A surface built of helices and their connecting loops poses a mixed chemical problem: a partner must cover hydrophobic side chains while satisfying the amides, hydroxyls and exposed backbone between them. A nanobody faced such a site on the probable GTP-binding protein EngB of Mycoplasma pneumoniae. All structures here were computer models, and every effect on binding was predicted from them rather than measured.

Target sequence: MEARFLKSASDLESCPQDSVKEVCFMGRSNVGKSSLINAFFQKKLAKTSATPGRTQLLNFFEYNRKRFVDLPGYGFAKLSKVQKEAITNLLTQFLNFRQNLTGVVLVIDSGVVTVQDQEVVKTILQTGLNFLVIANKFDKLNQSERFHTQNKLAHFLKVNPNKCLFVSAKTGYNLQVMHKQIFELFKADGQAI

Starting nanobody: EVQLVESGGGLVEAGGSLRLSCVASGLTSSIGALAWFRQVPGQEREFVSHINLVRDKTYYADSVKGRFTISRDNAKNAMYLQMNELKPDDTAVYYCAATPPSYDSSSFRIVYDFWGQGTQVTVSS

This is the structural model for those sequences.
């Protein structure tokens, strides 16, 4: 059914204390994560802040009887060292130790893939969580860039290419495929049952 | 107070095996991961393996995958590293480590705050 906001949490201890499975959204600041989440929910629930990274909260939502968690963006250059470390620590703890978490949607910018993105992917791989890499802003790439990016994204991130999906939240490109694949993250990887 | 004590190191010929042990005391319910690292003098500490207790997942560095096995015995509060097909390049001081409740970090890697004193492993050719 329609997506709705549940609550915010500032740490693992204030997250919901139940056994409901969760899929989270991660991404560097300014990759269009909030816009993509709103497109996924088909409703404006995730706030598109003019100051990305200023809100260091985990935001919980329910959509079609599933729980989703919007995590703070990483890598915003204008944050203090203390703020960057707090966000990195929260994200690292959530990925490694949030018992309810079963899948990760990593949102990246198709045209700007960073060492921080690579580090996050390595962390996800080490956890064994199911995941999907959503490469956003595909509409901003020219023909040459699109060709090069498709070949080098999976290589740079060191993931199987079938874990990557190129989309544009702005134009709607591939969002229907994304919608289906995000829900598939609740299933065991490689298993029909 | 968490304390970690390694044992089982020693001298072994190439191709041989050793089993390292790490006995922990003072563990709380907040410990989420246990790990092995190693260090050669003059080099940075190298990740070897971990158990993520929340994910029930083991992970190995590429250099040891297939040769080393990490395991845990809850009844003995012990963690083990079974090292098979040892090579001279495996010569190092081996440390066990545990992650506490959160501390600041500038990376997306697990930060380990509790460390043992280390046990020497020497592999002769």
């Amino acid at each position: 059914m329609e997506a709705r906001f549940l609550k915010s949490a500032s740490d693992l201890e204030s997250c919901p204390q139940d056994s409901v499975k969760e899929v989270c959204f991660m991404g560097r600041s300014n990759v269009g994560k909030s816009s993509l989440i709103n497109a996924f929910f088909q409703k404006k629930l995730a706030k598109t802040s003019a100051t990305p990274g200023r809100t260091q909260l985990l935001n919980f939502f329910e959509y079609n009887r599933k729980r989703f968690v919007d995590l703070p963006g990483y890598g915003f250059a204008k944050l203090s060292k203390v703020q960057k470390e707090a966000i990195t620590n929260l994200l690292t703890q959530f990925l490694n130790f949030r018992q309810n978490l079963t899948g990760v949607v990593l949102v990246i910018d198709s045209g700007v893939v960073t060492v921080q993105d690579q580090e996050v992917v390595k962390t996800i791989l080490q956890t064994g969580l199911n995941f999907l890499v959503i490469a956003n802003k595909f509409d901003k790439l020219n023909q040459s860039e699109r060709f090069h990016t498709q070949n080098k994204l999976a290589h740079f991130l060191k993931v199987n290419p079938n874990k990557c999906l190129f989309v544009s939240a702005k134009t709607g490109y591939n969002l229907q495929v994304m919608h289906k694949q995000i829900f598939e993250l609740f299933k065991a990887d490689g298993q029909a049952i | 107070e968490v304390q970690l004590v390694e044992s089982g190191g020693g001298l072994v010929e190439a191709g041989g095996s050793l089993r390292l042990s790490c006995v922990a005391s003072g563990l709380t319910s907040s410990i989420g991961a246990l790990a092995w690292f190693r260090q050669v003098p003059g080099q940075e500490r190298e990740f070897v393996s971990h158990i993520n207790l929340v994910r029930d997942k083991t992970y190995y560095a590429d250099s040891v995958k297939g040769r080393f096995t990490i395991s845990r015995d809850n009844a003995k509060n012990a963690m083990y590293l079974q090292m098979n097909e040892l090579k001279p390049d495996d010569t190092a001081v081996y440390y066990c480590a545990a992650t506490p409740p959160s501390y600041d970090s500038s990376s997306f890697r697990i930060v380990y705050d509790f460390w043992g004193q280390g046990t020497q492993v020497t592999v002769s050719s």

The nanobody's CDR2 lay against target residues 94–99 and 126–129, while CDR3 followed the helix bearing N89 and T92. Each candidate was made from, and compared with, the best design so far, called the incumbent.

The first candidate carried the swap S105L, at a CDR3 serine that only grazed target E85, T88 and N89. The predicted effect was strongly negative. The variant could not be placed reliably on the target; perhaps a bulky, nonpolar side chain did not suit this polar stretch.

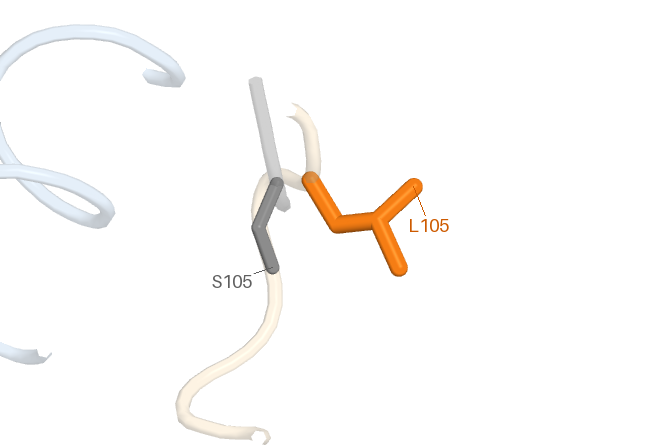
The S105L swap, with the old side chain gray and the new orange; target residues, blue in close-ups, are too distant to appear here. Dashes in these pictures mark polar contacts in a single prediction; only those that persist from model to model count as bonds in the text.

F108S+R109S replaced a phenylalanine that nestled among target Y74, T88, L91 and V120, its backbone hydrogen-bonded to T123, and an arginine that brushed T92. This pair had a negative predicted effect. Binder S108 made only a backbone hydrogen bond to target T92, and S109 remained peripheral. Lost hydrophobic packing was the likely cause, although neither swap was tested alone.

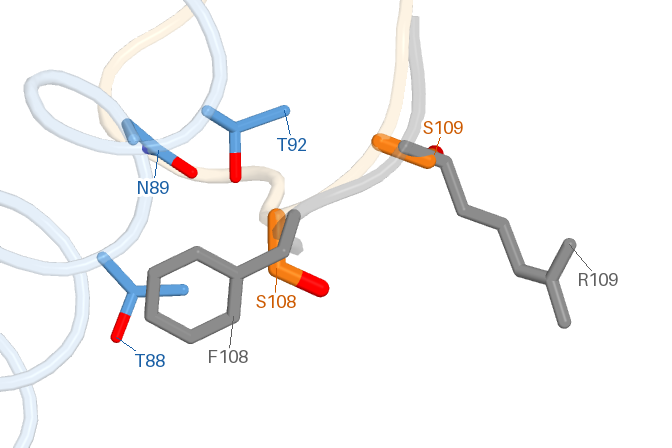
F108S+R109S, with the old binder overlaid on the new pose, near target T88, N89 and T92.

D104R reversed the charge of a CDR3 residue in slight contact with target N89. The predicted effect was positive, and the candidate became the incumbent. Arginine touched N89 just as lightly, so direct contacts did not explain the gain. A better electrostatic match with nearby target E85 was one possibility.

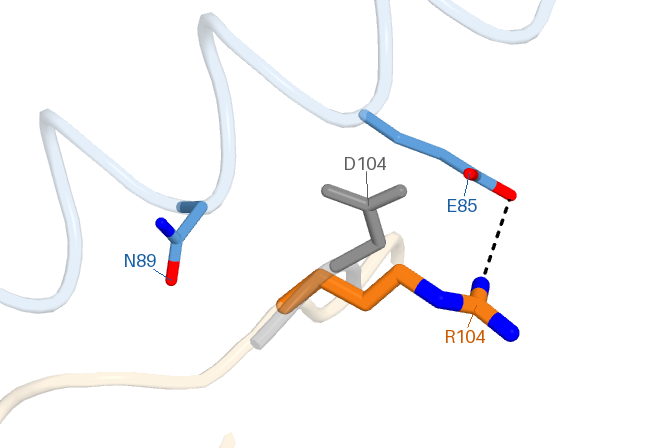
D104R beside target E85 and N89.

In V54P+F108W, the swaps fell on a CDR2 valine resting against target F97 and Q99 and on the phenylalanine in the Y74 patch. Together they gave a strongly negative predicted effect. Proline kept only F97, while tryptophan retained the patch and reached target M26 but lost the backbone bond to T123. Contacts also shifted elsewhere in both loops, suggesting that proline's rigidity, tryptophan's bulk or both disturbed the fit.

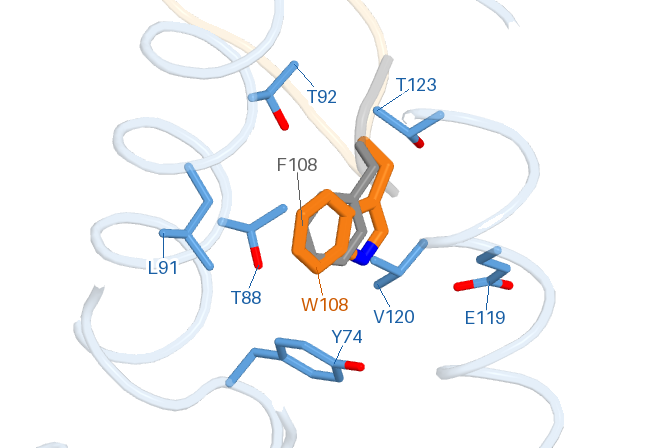
F108W among target Y74, T88, L91, V120 and T123.

N52D altered a CDR2 asparagine that hydrogen-bonded to both the backbone and the side chain of target N96. Its predicted effect was sharply negative, and no dependable pose emerged. Aspartate has nearly the same shape, but its side chain is charged and cannot donate a hydrogen bond, which probably broke the pairing.

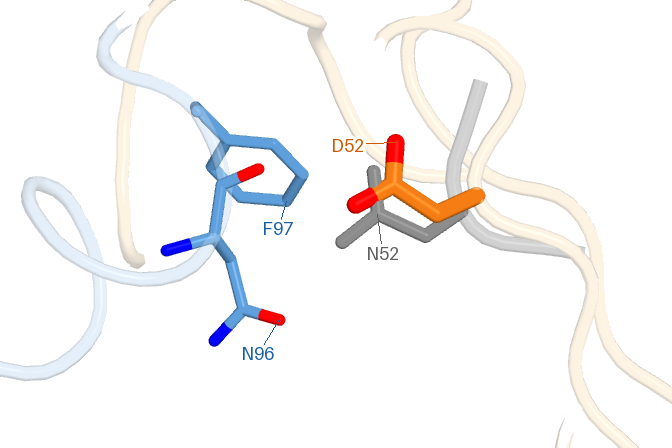
N52D, overlaid on the earlier design's pose, beside target N96 and F97.

Y103S+F108P removed two aromatic rings from CDR3. Binder Y103 had lain across target T92, Q93 and F97, with a backbone bond to N89, while F108 occupied the Y74 patch. The predicted effect came out negative. Serine bonded through its backbone to target Q93, and binder S105 gained a backbone bond to N89, but proline reached only T88. The vacated patch was again a plausible cause.

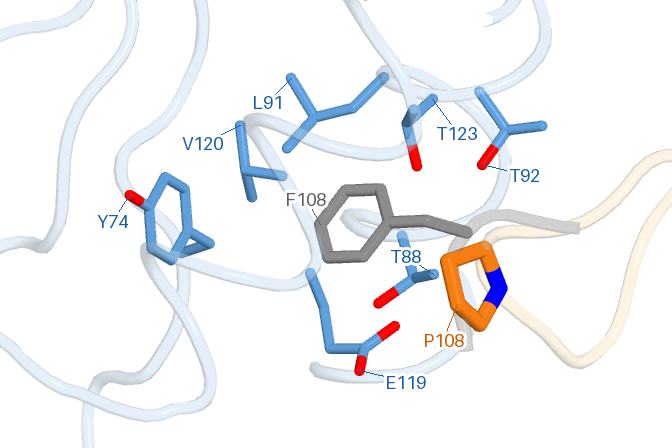
F108P facing target Y74, T88, L91 and V120.

A33M+Y103S combined the same tyrosine swap with a change at a CDR1 alanine that touched target F97. Here the predicted effect was positive, and both swaps joined D104R in the incumbent. Methionine spanned target N96 and F97, and the serine backbone bonded to Q93. Binder S105 gained hydrogen bonds to target N89, and binder R55 to the backbone of target L101. Fuller packing and a resettled CDR3 may both have contributed, but their shares could not be separated.

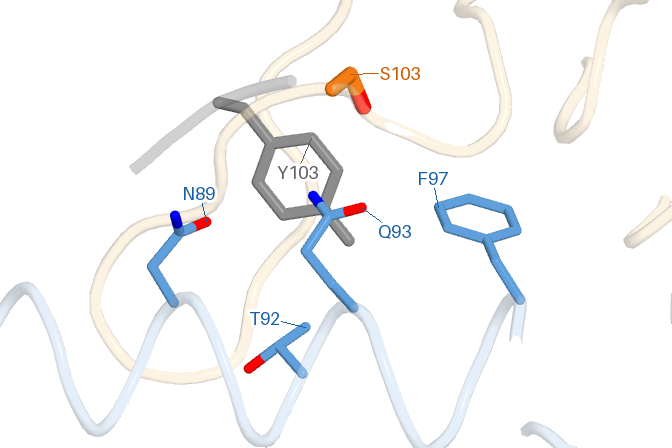
Y103S alongside target N89, T92, Q93 and F97.

N52H+K57R changed the asparagine paired with target N96 and a CDR2 lysine lying on target T127 and G128. The predicted effect was essentially neutral, so the incumbent stayed. Histidine preserved the N96 bonds and added packing on N96, F97 and T127. Arginine moved to target Q191, and binder M33 lost touch with N96. Gains and losses may have cancelled, with histidine supplying the donor that aspartate lacked.

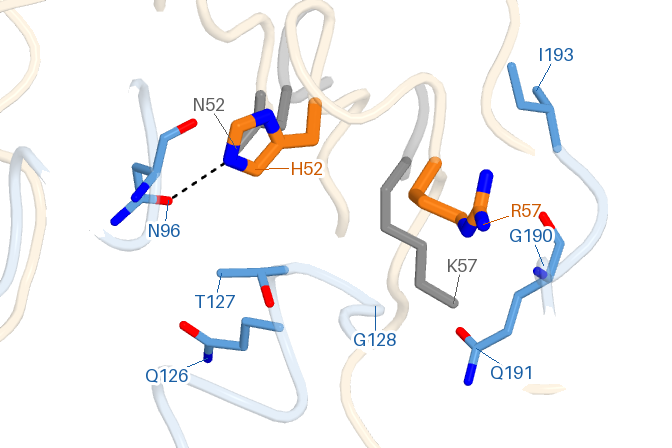
N52H+K57R with target N96, T127, G128 and Q191.

R55K exchanged a CDR2 arginine that hydrogen-bonded to the backbone of target F94, L95, R98 and L101 and leaned on T127 and L129. The swap had a negligible predicted effect and was not kept. Lysine retained only the R98 bond and rested against N96 and L129. A long, positively charged side chain may therefore have mattered more than the full network.

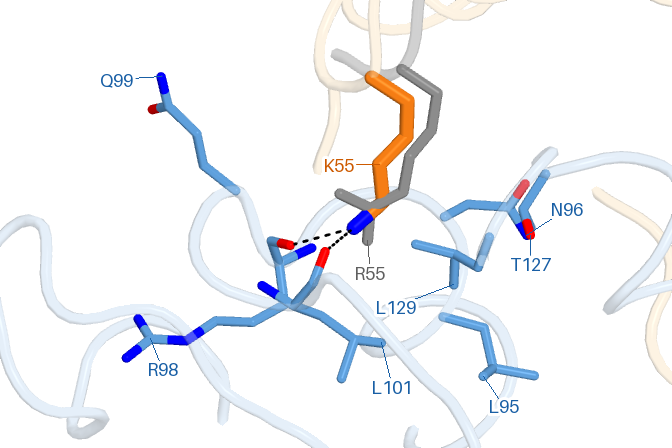
R55K near target L95, N96, R98, L101 and L129.

V54A+S105N trimmed the valine on target F97 and Q99 and enlarged the serine that now bonded to N89 and touched T92. On balance the predicted effect was neutral, leaving the incumbent in place. Contacts with Q99 and T92 lapsed at these positions, but asparagine still bonded to N89, and binder S106 picked up target E85. Unlike leucine, asparagine could apparently take over the serine's polar role.

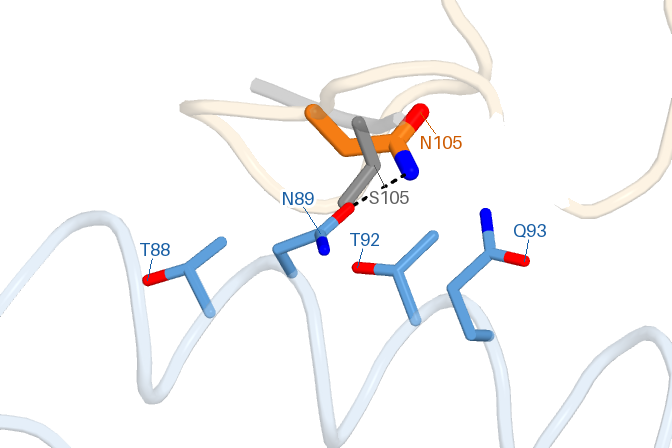
S105N against target T88, N89, T92 and Q93.

I110W placed an indole where a CDR3 isoleucine had fitted against target T92, N96 and F97. A large negative effect was predicted. Tryptophan lost N96, and hydrogen bonds disappeared between binder R55 and target F94 and between binder S105 and target N89. Losses in both loops suggested that the ring was too large for this central position.

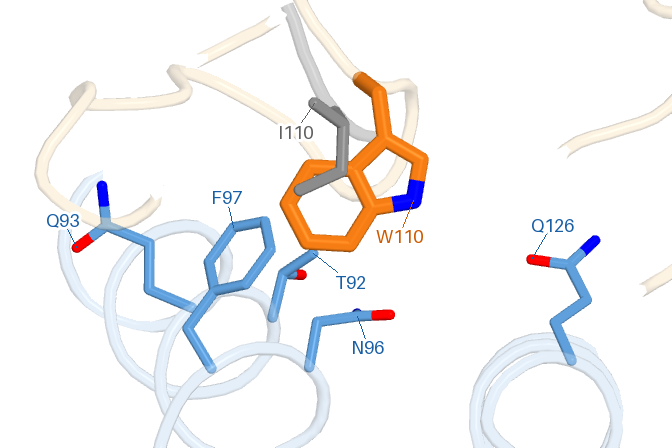
I110W near target T92, Q93, N96 and F97.

V54E+Y59Q replaced the valine beside target F97 and Q99 and a CDR2 tyrosine resting on target Q126. The predicted effect proved strongly negative. Glutamate kept only F97, glutamine still met Q126, and binder R55 lost its bond to F94. A carboxylate against an aromatic ring may have been costly to desolvate, though the tyrosine swap could also have contributed.

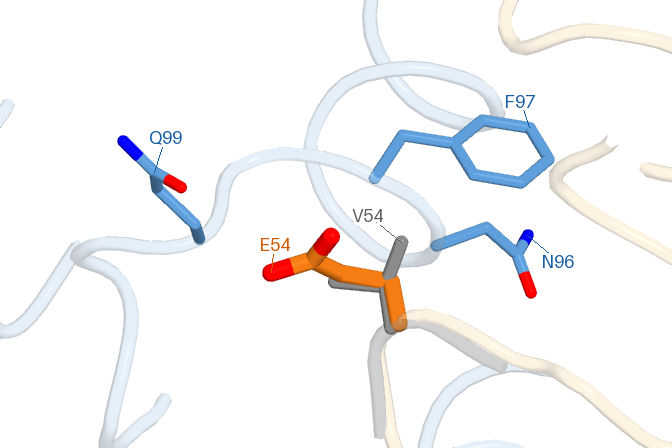
V54E beside target N96, F97 and Q99.

Y59F removed just the hydroxyl from the tyrosine on target Q126. With a predicted effect close to nil, it did not displace the incumbent. The ring still covered Q126, although binder R55 slipped off target T127. The hydroxyl appeared dispensable.

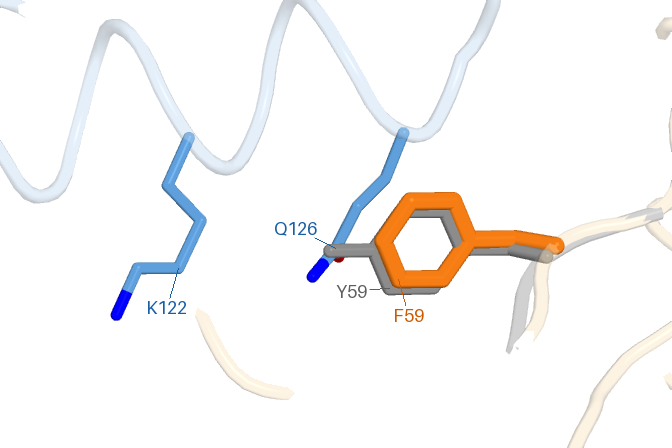
Y59F with target K122 and Q126.

S103P changed the serine whose backbone bonded to target Q93. The predicted effect was again neutral, and serine was retained. Proline kept the bond and added contact with target F97. Because proline has no backbone NH, the bond probably used the carbonyl, which either residue could offer.

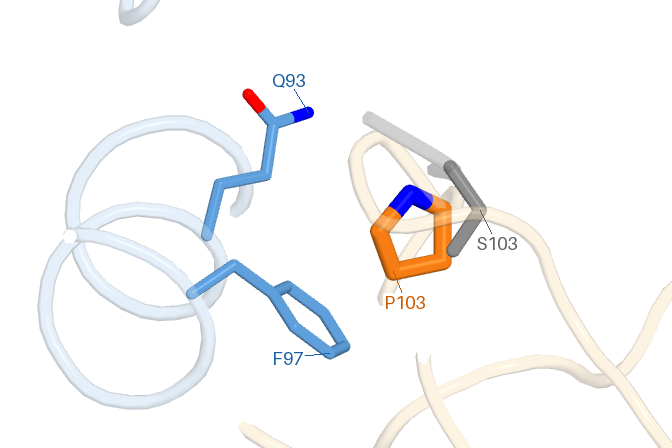
S103P next to target Q93 and F97.

R104K exchanged the arginine that skimmed target N89 and Q93. No appreciable effect was predicted, and the incumbent stood. Lysine made the same faint contacts, consistent with a position where charge counted for more than shape.

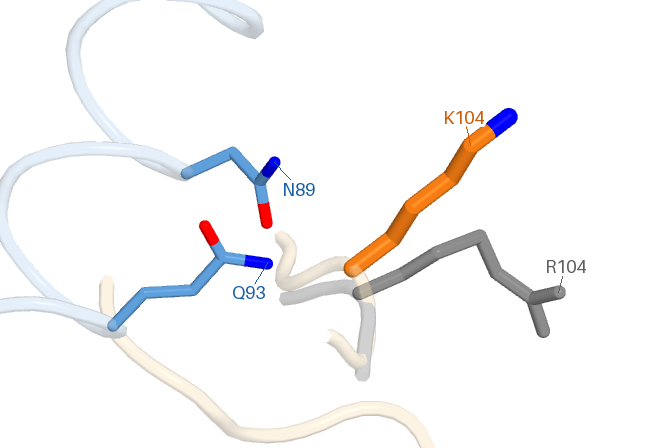
R104K near target N89 and Q93.

The best design overall carried A33M+Y103S+D104R. Relative to the starting nanobody, the predicted effect was strongly positive, and the interface was modelled with confidence.

Final nanobody: EVQLVESGGGLVEAGGSLRLSCVASGLTSSIGMLAWFRQVPGQEREFVSHINLVRDKTYYADSVKGRFTISRDNAKNAMYLQMNELKPDDTAVYYCAATPPSSRSSSFRIVYDFWGQGTQVTVSS

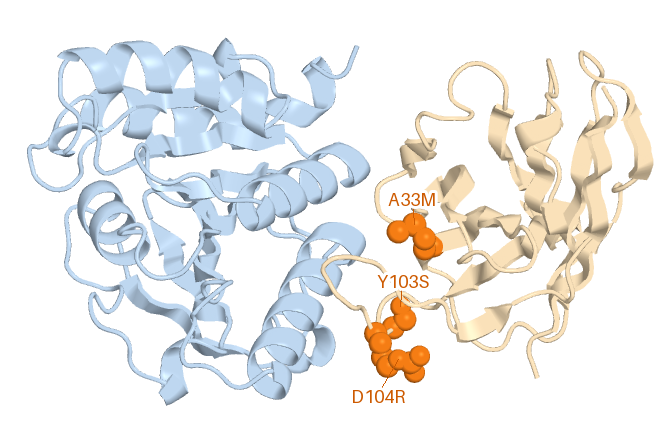
The whole final complex, with the target pale blue, the binder pale orange and the side chains changed by A33M+Y103S+D104R as orange spheres.

Taken together, the predictions favored a binder with closely fitted hydrophobic side chains: phenylalanine at 108 for the target's Y74 patch, isoleucine at 110 and methionine at 33 over target N96 and F97, and a small nonpolar residue at 54. Methionine was tested only alongside serine at 103, where proline served about as well. Around this packing, they favored a hydrogen-bond donor at binder position 52 for target N96, a compact polar residue at 105 for target N89, and positive charge at 104. Either arginine or lysine suited 55, and either tyrosine or phenylalanine suited 59.

The predictions argued against aspartate at 52, leucine at 105 and tryptophan at 110. Less certainly, because the swaps came in pairs, they also argued against shrinking or enlarging binder F108 and against proline or glutamate at 54.